# Fitting a nanobody to a mixed surface on a RusA endonuclease

A surface that sets an exposed tryptophan beside a cluster of carboxylates poses a double problem. A binder must cover the nonpolar ring while compensating any charged group that it takes away from water. The site studied here, on a bacterial RusA family crossover junction endodeoxyribonuclease, was of this kind, with a largely helical face bordered by loops carrying basic residues.

Target sequence: MSKQIKLIIPMRVFPKPRPRQGKYGNFYTPRDEREDNLEGYFWQFCTENKLKLIDYCINLQCKFYVKGKAGMDLDNAAKSIWDCGKGILWKNDNQIKKSSEEFIEYSEKDKIEIIIKEIADAKNKIR

Starting nanobody: DVQLVESGGGLVQPGGSLRLSCAASESLSSMFYVAWYRQGPGEQRELVAVIFNDGTTYYADSVKGRFTISRDNAKNMVYLLMSNLRPEDTAVYYCNRGKNGPWGQGTQVTVSS

Predicted complex (target, then binder):
């Protein structure tokens, strides 16, 4: 059975924070409040819709509505969605078998539109 | 950098209760949510419960009806009241304002007869 889930998040998309090198040569990614907020919106969506963690394969479609120009690379913006969604919306990124993303610039307001569509698992087909 | 420190774990018999505490170094009202996670032996860390800044909550199915998350903004504390504990609830419990690190030391809960 094919399933579709749609989220509208009232915030500006942001690029995945860059890894930084610590004093002793180790790498870490700084905590970013925008990641915490996006995660919060995802949890709220799950609560409101009684959505269980997705464990089937998905097509992940994102539209990033931004005022003015985006000012960031599209792949870095998409990475923020992938990283924040893992463990909240879907279990593991290997479930994402198709993806698409785009900026919609010069929008009236900033928002993130996410559509998650179920993909039939080829391994479950009769052969 | 906000610090969240877990406490209140211990050894308890099946059917027992424990209350875990999560002490924050900064105001809870500035955090969109705080969540409890747990990691059992040889398992991946999994979500247990979430409390949002507006007081609404979310629970994993495995703990729904048995665990209660709550917050006290005046004390900067988040609590997890665990009732009717089962051996499968045995884990190190962590609180965090996000789903990624850094993580605290956690607090061990062991449910054993």
């Amino acid at each position: 059975m094919s399933k579709q889930i749609k989220l509208i998040i009232p915030m500006r998309v942001f690029p995945k924070p860059r890894p930084r090198q610590g004093k002793y040569g180790n790498f870490y990614t700084p905590r970013d409040e925008r990641e915490d907020n996006l995660e919060g919106y995802f949890w709220q969506f799950c609560t409101e819709n009684k959505l269980k963690l997705i464990d089937y394969c998905i097509n992940l479609q994102c539209k990033f509505y931004v005022k003015g120009k985006a000012g960031m690379d599209l792949d870095n913006a998409a990475k923020s969605i992938w990283d924040c969604g893992k463990g909240i919306l879907w279990k593991n990124d290997n479930q994402i078998k198709k993806s698409s993303e785009e900026f919609i610039e010069y929008s009236e307001k900033d928002k993130i539109e996410i559509i998650i569509k179920e993909i039939a698992d080829a391994k479950n087909k009769i052969r | 950098d906000v610090q969240l420190v877990e406490s209140g774990g211990g050894l308890v018999q099946p059917g027992g209760s424990l209350r875990l505490s999560c002490a924050a170094s900064e105001s809870l009202s500035s955090m969109f949510y705080v969540a409890w996670y747990r990691q059992g032996p040889g398992e991946q860390r999994e979500l247990v419960a979430v409390i949002f800044n507006d007081g609404t909550t979310y629970y994993a199915d495995s703990v729904k009806g048995r665990f209660t998350i709550s917050r006290d903004n005046a004390k900067n504390m988040v609590y997890l009241l665990m009732s009717n504990l089962r051996p499968e609830d045995t884990a190190v419990y962590y609180c965090n304002r996000g789903k990624n690190g850094p993580w605290g030391q956690g607090t061990q809960v062991t449910v054993s007869s």

Residues are numbered sequentially along each chain, without an antibody numbering scheme. All structures and effects were computed, and none was confirmed by experiment.

At the start, the binder's Y33, L47, V50, F52 and Y58 surrounded target W43, while its CDR3 loop faced target R31, D36 and E39. Each step was compared with the template, meaning the best design up to that point.

## Step 1. Positions 52, 97 and 98

Three binder substitutions came together: F to Y at position 52, R to G at 97 and G to A at 98. F52 had rested on target G40, W43 and Q44. R97 had formed a salt bridge with target D36 while lying against R31, and G98 had grazed target R31, D36 and E39.

Predicted binding was greatly reduced, and the template stayed. No reliable pose emerged. Losing the salt bridge may have contributed, but the three effects could not be separated.

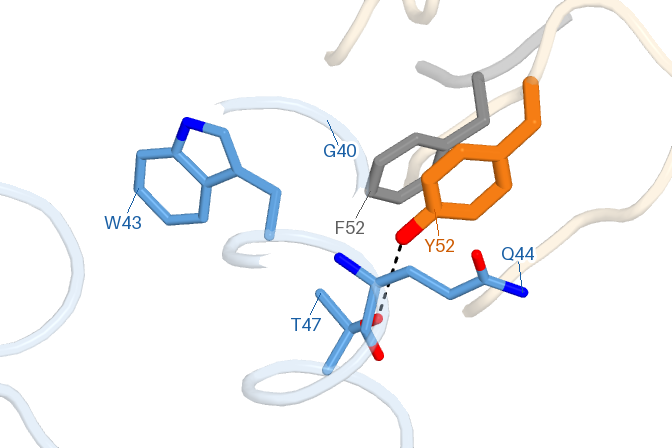
F to Y at position 52 near target G40, W43, Q44 and T47, with the old side chain gray, the new one orange and target residues blue. Here and below, any dashes link polar atoms that lie close in one sampled model; a bond that most other predictions lack is treated as absent in the text.

## Step 2. Position 33

The substitution was Y to L at position 33, in CDR1. The tyrosine had hydrogen-bonded to target E39 and lain against E39, G40 and W43.

The change was predicted to be deleterious and was dropped. The complex could not be modelled with confidence. Leucine offers neither a hydroxyl nor a flat ring, so it probably could not serve both the carboxylate and the tryptophan.

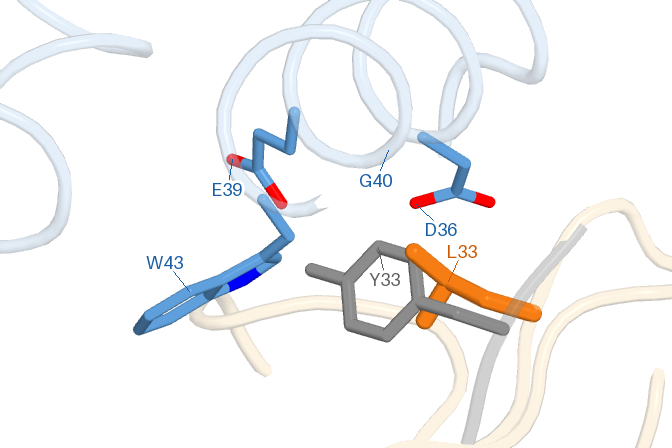
Y to L at position 33, with target D36, E39, G40 and W43.

## Step 3. Position 54

In CDR2, D went to E at position 54. The aspartate had only brushed target Q44.

Predicted binding was essentially unchanged, so the template kept D54. The longer glutamate reached Q44 with a hydrogen bond. Such a bond at the rim of an interface may do little more than replace one to water.

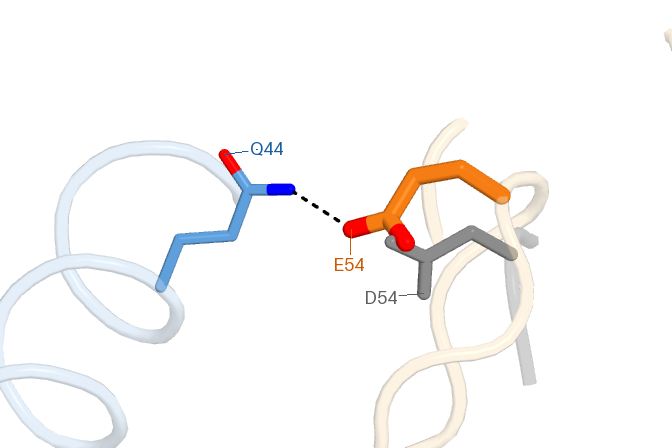
D to E at position 54, beside target Q44.

## Step 4. Position 97

R to I at position 97 was tested alone. The arginine had paired with target D36 and lain alongside target R31, despite their like charges.

Predicted binding fell, and R97 was retained. Although the variant gave no dependable pose, the result suggested that the salt bridge and long side chain were worth more than any relief from repulsion.

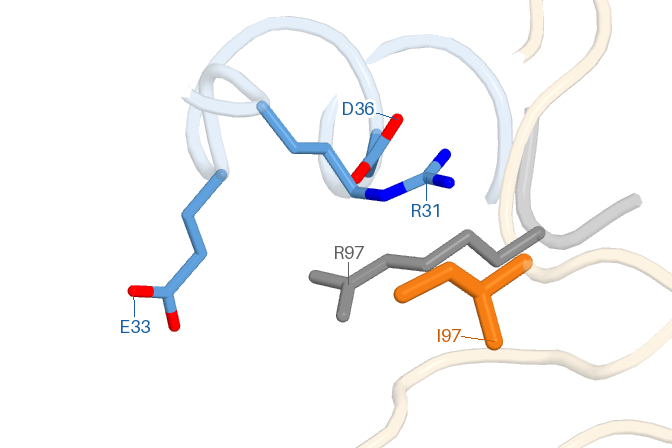
R to I at position 97, with target R31, E33 and D36.

## Step 5. Positions 54, 96 and 97

This step combined D to G at position 54, N to T at 96 and R to L at 97. D54 had skimmed target Q44, N96 had hydrogen-bonded to target R31, and R97 had met target R31 and D36.

The combination was predicted to be deleterious and was discarded. Its placement on the target was uncertain. Another nonpolar residue at 97 could account for the loss, though the other substitutions may have shared in it.

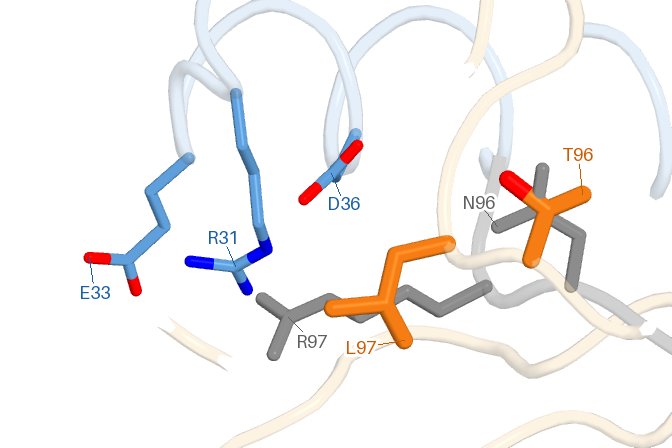
R to L at position 97 and N to T at 96, with target R31, E33 and D36.

## Step 6. Position 98

G was changed to T at position 98, where the glycine had made only glancing contact with target R31, D36 and E39.

Predicted binding was reduced, leaving the template as it was. No trustworthy pose was obtained. Glycine takes little room and permits unusual backbone angles, and CDR3 may have depended on either property.

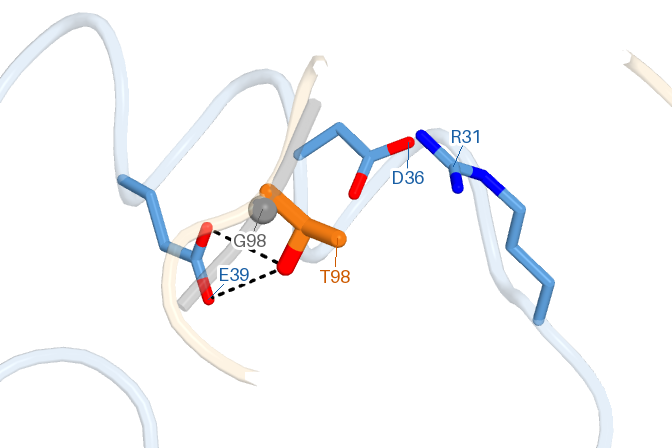
G to T at position 98, with target R31, D36 and E39.

## Step 7. Position 57

The next substitution was T to A at position 57, a CDR2 residue in marginal contact with target T47.

Predicted binding improved, and this design became the template. Alanine remained just as peripheral, while the binder's F52 lost its contact with target G40. The contacts did not explain the gain.

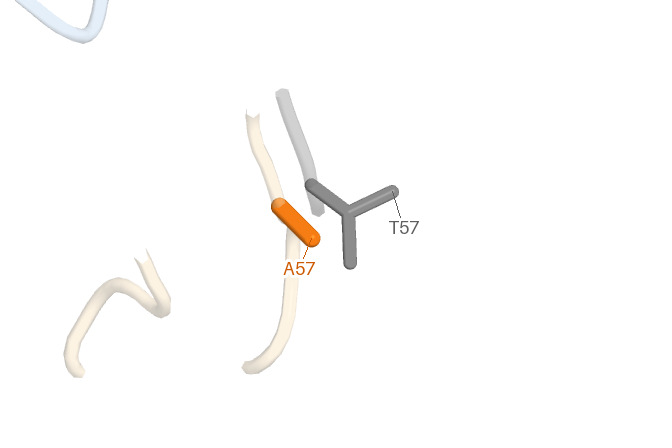
T to A at position 57, with no target residue close enough to be drawn.

## Step 8. Positions 54, 99 and 101

D to E at position 54 was joined by K to Y at 99 and G to K at 101. D54 and G101 had just reached target Q44 and R31, respectively. K99 had lain against target E39, C84 and I88, hydrogen-bonding through its own backbone to E39 and also to the target backbone at D83 and K86.

Predicted binding dropped sharply, and none of the three was kept. The pose was unreliable. Since E54 had been neutral alone, suspicion fell on the CDR3 substitutions.

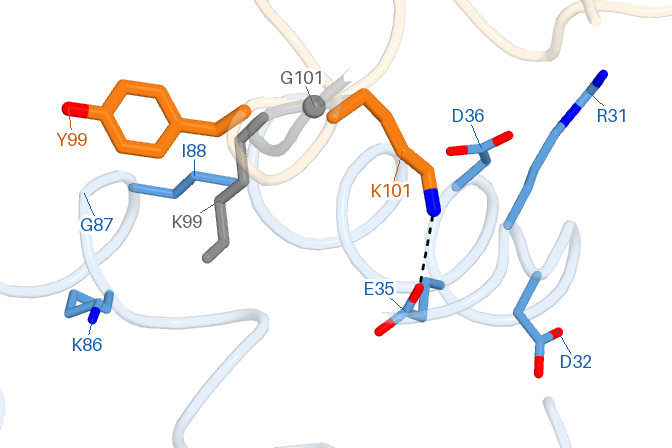
K to Y at position 99 and G to K at 101, with target residues including R31, E35, D36, K86 and I88.

## Step 9. Positions 32, 58 and 99

The substitutions were F to L at position 32, Y to F at 58 and K to D at 99. F32 had covered target N37, G40, Y41 and Q44, and Y58 had touched target W43, C46 and T47. K99 had sat between target E39 and the backbone around D83 and K86.

This set was predicted to be strongly deleterious and was set aside. No convincing complex was modelled. A carboxylate at 99 would be expected to suit its acidic neighbours poorly, but its share of the loss was not isolated.

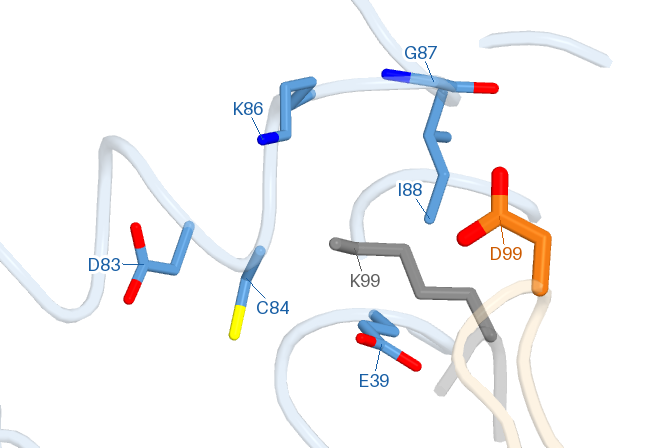
K to D at position 99, with target E39, D83, C84, K86, G87 and I88.

## Step 10. Position 98

Here G became H at position 98. In the current template, the glycine had only slight contact with target D36 and E39.

Predicted binding was reduced, so G98 stayed. Histidine hydrogen-bonded to target R31 and D36 and leaned on R31, yet these additions did not pay. Together with the threonine result, this suggested that the loop needed glycine's small size or flexibility.

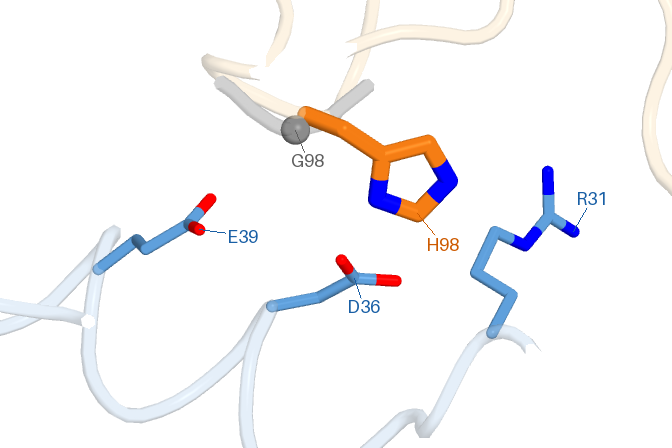
G to H at position 98, with target R31, D36 and E39.

## Step 11. Positions 32, 100 and 101

F to R at position 32 was combined with N to R at 100 and G to Q at 101. F32 had lain across target N37, G40, Y41 and Q44. N100 had been at the fringe of target R31 and E39, and G101 at that of R31.

The set was predicted to be beneficial, and all three entered the template. R32 lay along target D36, G40 and Y41 and hydrogen-bonded to N37 and Q44. R100 formed salt bridges with target E35, E39 and D83, although it also approached target K16. Q101 made no lasting contact.

Nearby, the binder's Y33 gained contact with target D36. K99 gave up its backbone bond to target E39 and its contact with I88, gaining a salt bridge to E39 and a bond to the C84 backbone. Better charge matching was a plausible cause of the improvement, but no single substitution could be credited.

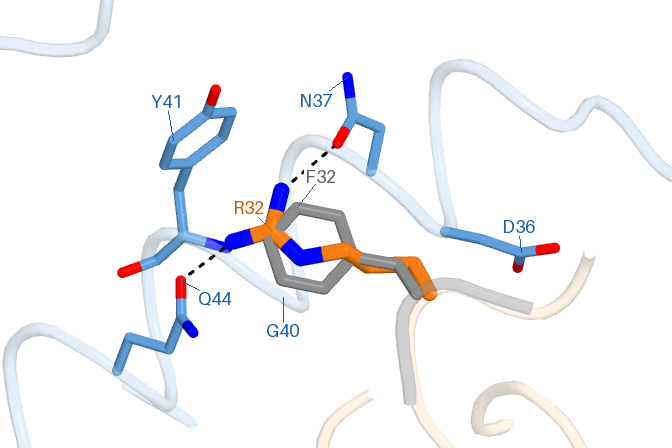
F to R at position 32, with target D36, N37, G40, Y41 and Q44.

## Step 12. Position 52

F went to L at position 52, where the ring had rested against target W43 and Q44.

Predicted binding was greatly improved, and L52 was carried forward. Leucine touched the same residues. Elsewhere, the binder's T56 gained contact with target T47, while Y58 lost it and Y33 withdrew from target D36. The smaller, nonplanar side chain may have let CDR2 settle more comfortably, though the contacts alone did not account for so large a gain.

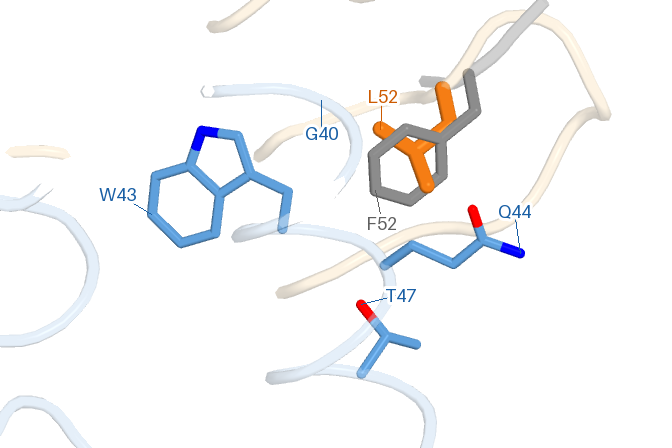
F to L at position 52, with target G40, W43, Q44 and T47.

## Step 13. Position 97

The substitution R to W at position 97 replaced the side chain that still lay beside target R31 and formed a salt bridge with D36.

A large reduction in binding was predicted, and the arginine stayed. Tryptophan touched both target residues but lacked the salt bridge, and the binder's R32 lost its bond to the backbone of target N37. As the earlier variants had suggested, bulk seemed no substitute for charge here.

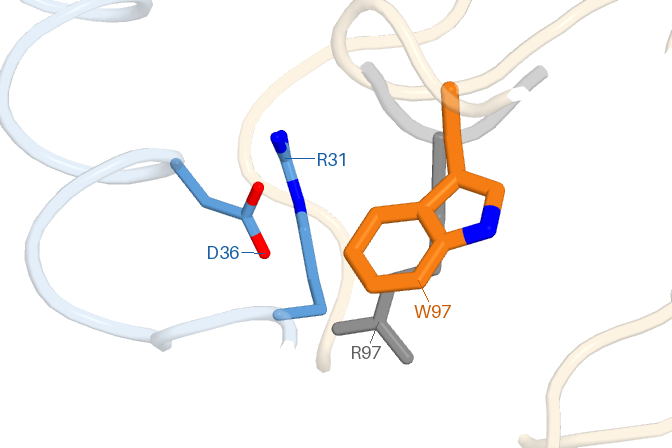
R to W at position 97, with target R31 and D36.

## Step 14. Position 52

L was exchanged for Y at position 52. The leucine had nestled against target W43 and Q44.

The exchange was predicted to be strongly deleterious, and L52 remained. There was no secure pose to inspect. With both phenylalanine and tyrosine faring worse than leucine, the space appeared to favor a compact aliphatic group.

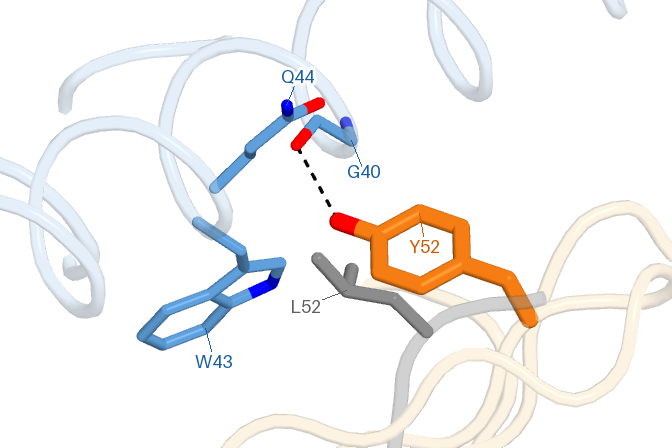
L to Y at position 52, with target G40, W43 and Q44.

## Step 15. Position 58

This step changed Y to R at position 58, whose ring had lain against target W43 and C46.

Predicted binding declined, and the template kept Y58. Arginine preserved those contacts and added hydrogen bonds to the target backbone at C46 and L51. However, the salt bridge between binder D61 and target K52 disappeared. The new positive charge may have disturbed that pair.

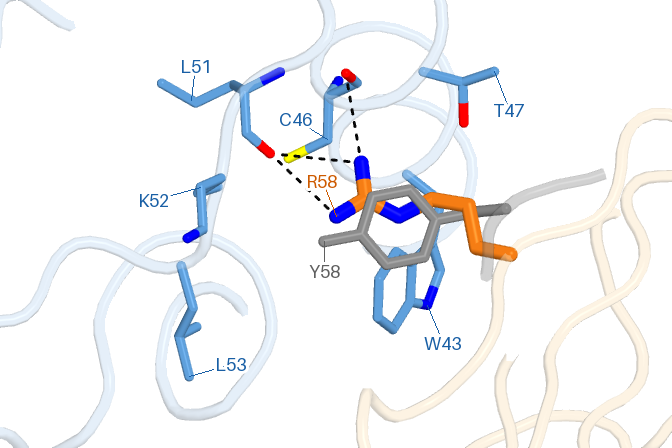
R in place of Y at position 58, with target W43, C46, T47, L51, K52 and L53.

## Step 16. Position 50

V was replaced by Y at position 50. The valine had touched only target W43.

Predicted binding was much reduced, so V50 was kept. Tyrosine still met W43 and added hydrogen bonds to its backbone and to target T47. Meanwhile, the binder's R32 lost its bonds to target N37 and its contact with D36, gaining a bond to Y41. The larger ring probably shifted the binder at a cost to CDR1.

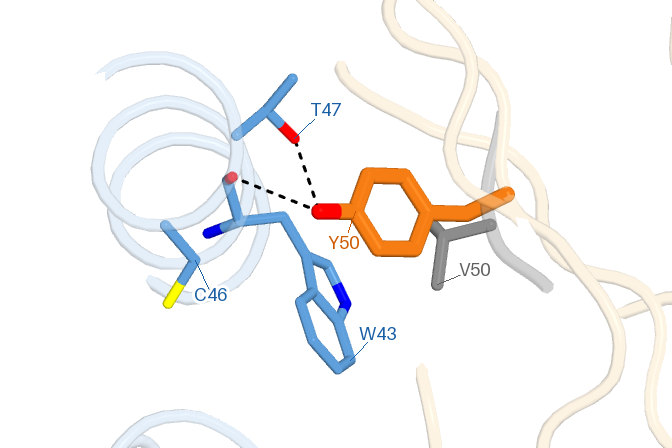
V to Y at position 50, with target W43, C46 and T47.

## Step 17. Position 99

K to I at position 99 was made alone. The lysine had lain against target E39 and C84, forming a salt bridge with E39 and hydrogen bonds to the target backbone at D83, C84 and K86.

The substitution was predicted to be highly deleterious and was not adopted. Isoleucine touched target G87 and I88 instead, and the polar network vanished. The binder's R100 also lost its salt bridge to target E39, while new contacts of R100 with target D83 and Y58 with target T47 did not compensate. The site apparently needed an ammonium group, which tyrosine and aspartate had also lacked.

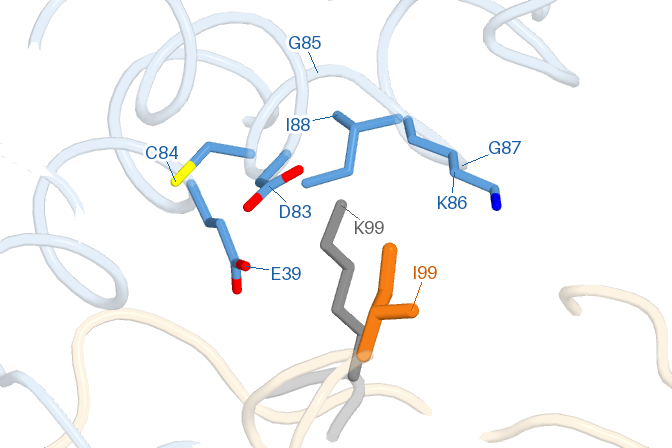
K to I at position 99, with target E39 and the stretch from D83 to I88.

## Step 18. Position 33

Y became K at position 33. The tyrosine had hydrogen-bonded to target E39 and rested against E39 and W43.

Predicted binding fell steeply, and Y33 stayed. The model settled on no reliable arrangement. Lysine could in principle pair with E39, but like leucine it lacked the ring that probably fitted against W43.

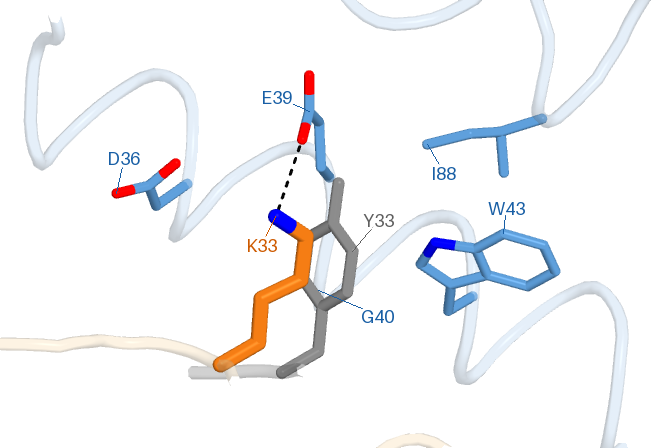
Y to K at position 33, with target D36, E39, G40, W43 and I88.

## What the predictions favored

The best design was the one from step 12. It carried R32, L52, A57, R100 and Q101, had a confidently modelled interface and was predicted to bind far better than the starting nanobody.

Final sequence: DVQLVESGGGLVQPGGSLRLSCAASESLSSMRYVAWYRQGPGEQRELVAVILNDGTAYYADSVKGRFTISRDNAKNMVYLLMSNLRPEDTAVYYCNRGKRQPWGQGTQVTVSS

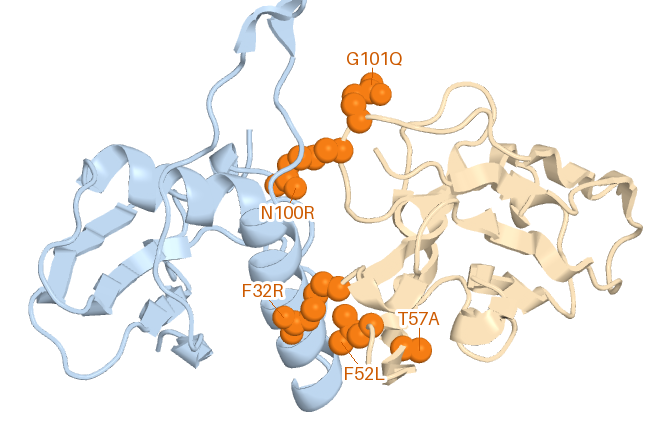
The final complex, with the target pale blue, the binder pale orange and the side chains that differ from the start as orange spheres.

Around target W43, the predictions favored a close-fitting, largely nonpolar rim: compact V50 and L52, aromatic Y33 and Y58, and framework L47, which was never varied. Y33 also supplied a hydrogen bond to target E39. At the edge, binder T56 met target T47, D61 paired with target K52, and alanine was preferred to threonine at 57 for unclear reasons.

On the acidic side they favored long, basic side chains, with R97 facing target D36 and K99 reaching target E39 and the backbone from D83 to K86. R100, against target E35, E39 and D83, and R32, bonded to target N37, fitted this picture, although they were only tested together with Q101.

The predictions argued against tyrosine at binder positions 50 and 52, losing the ring at 33, arginine at 58, removing the charge at 97 or 99, and enlarging G98. Extra hydrogen bonds at 50, 54, 58 and 98 brought no predicted benefit, so this surface appeared to reward shape and well-placed charge more than added contacts.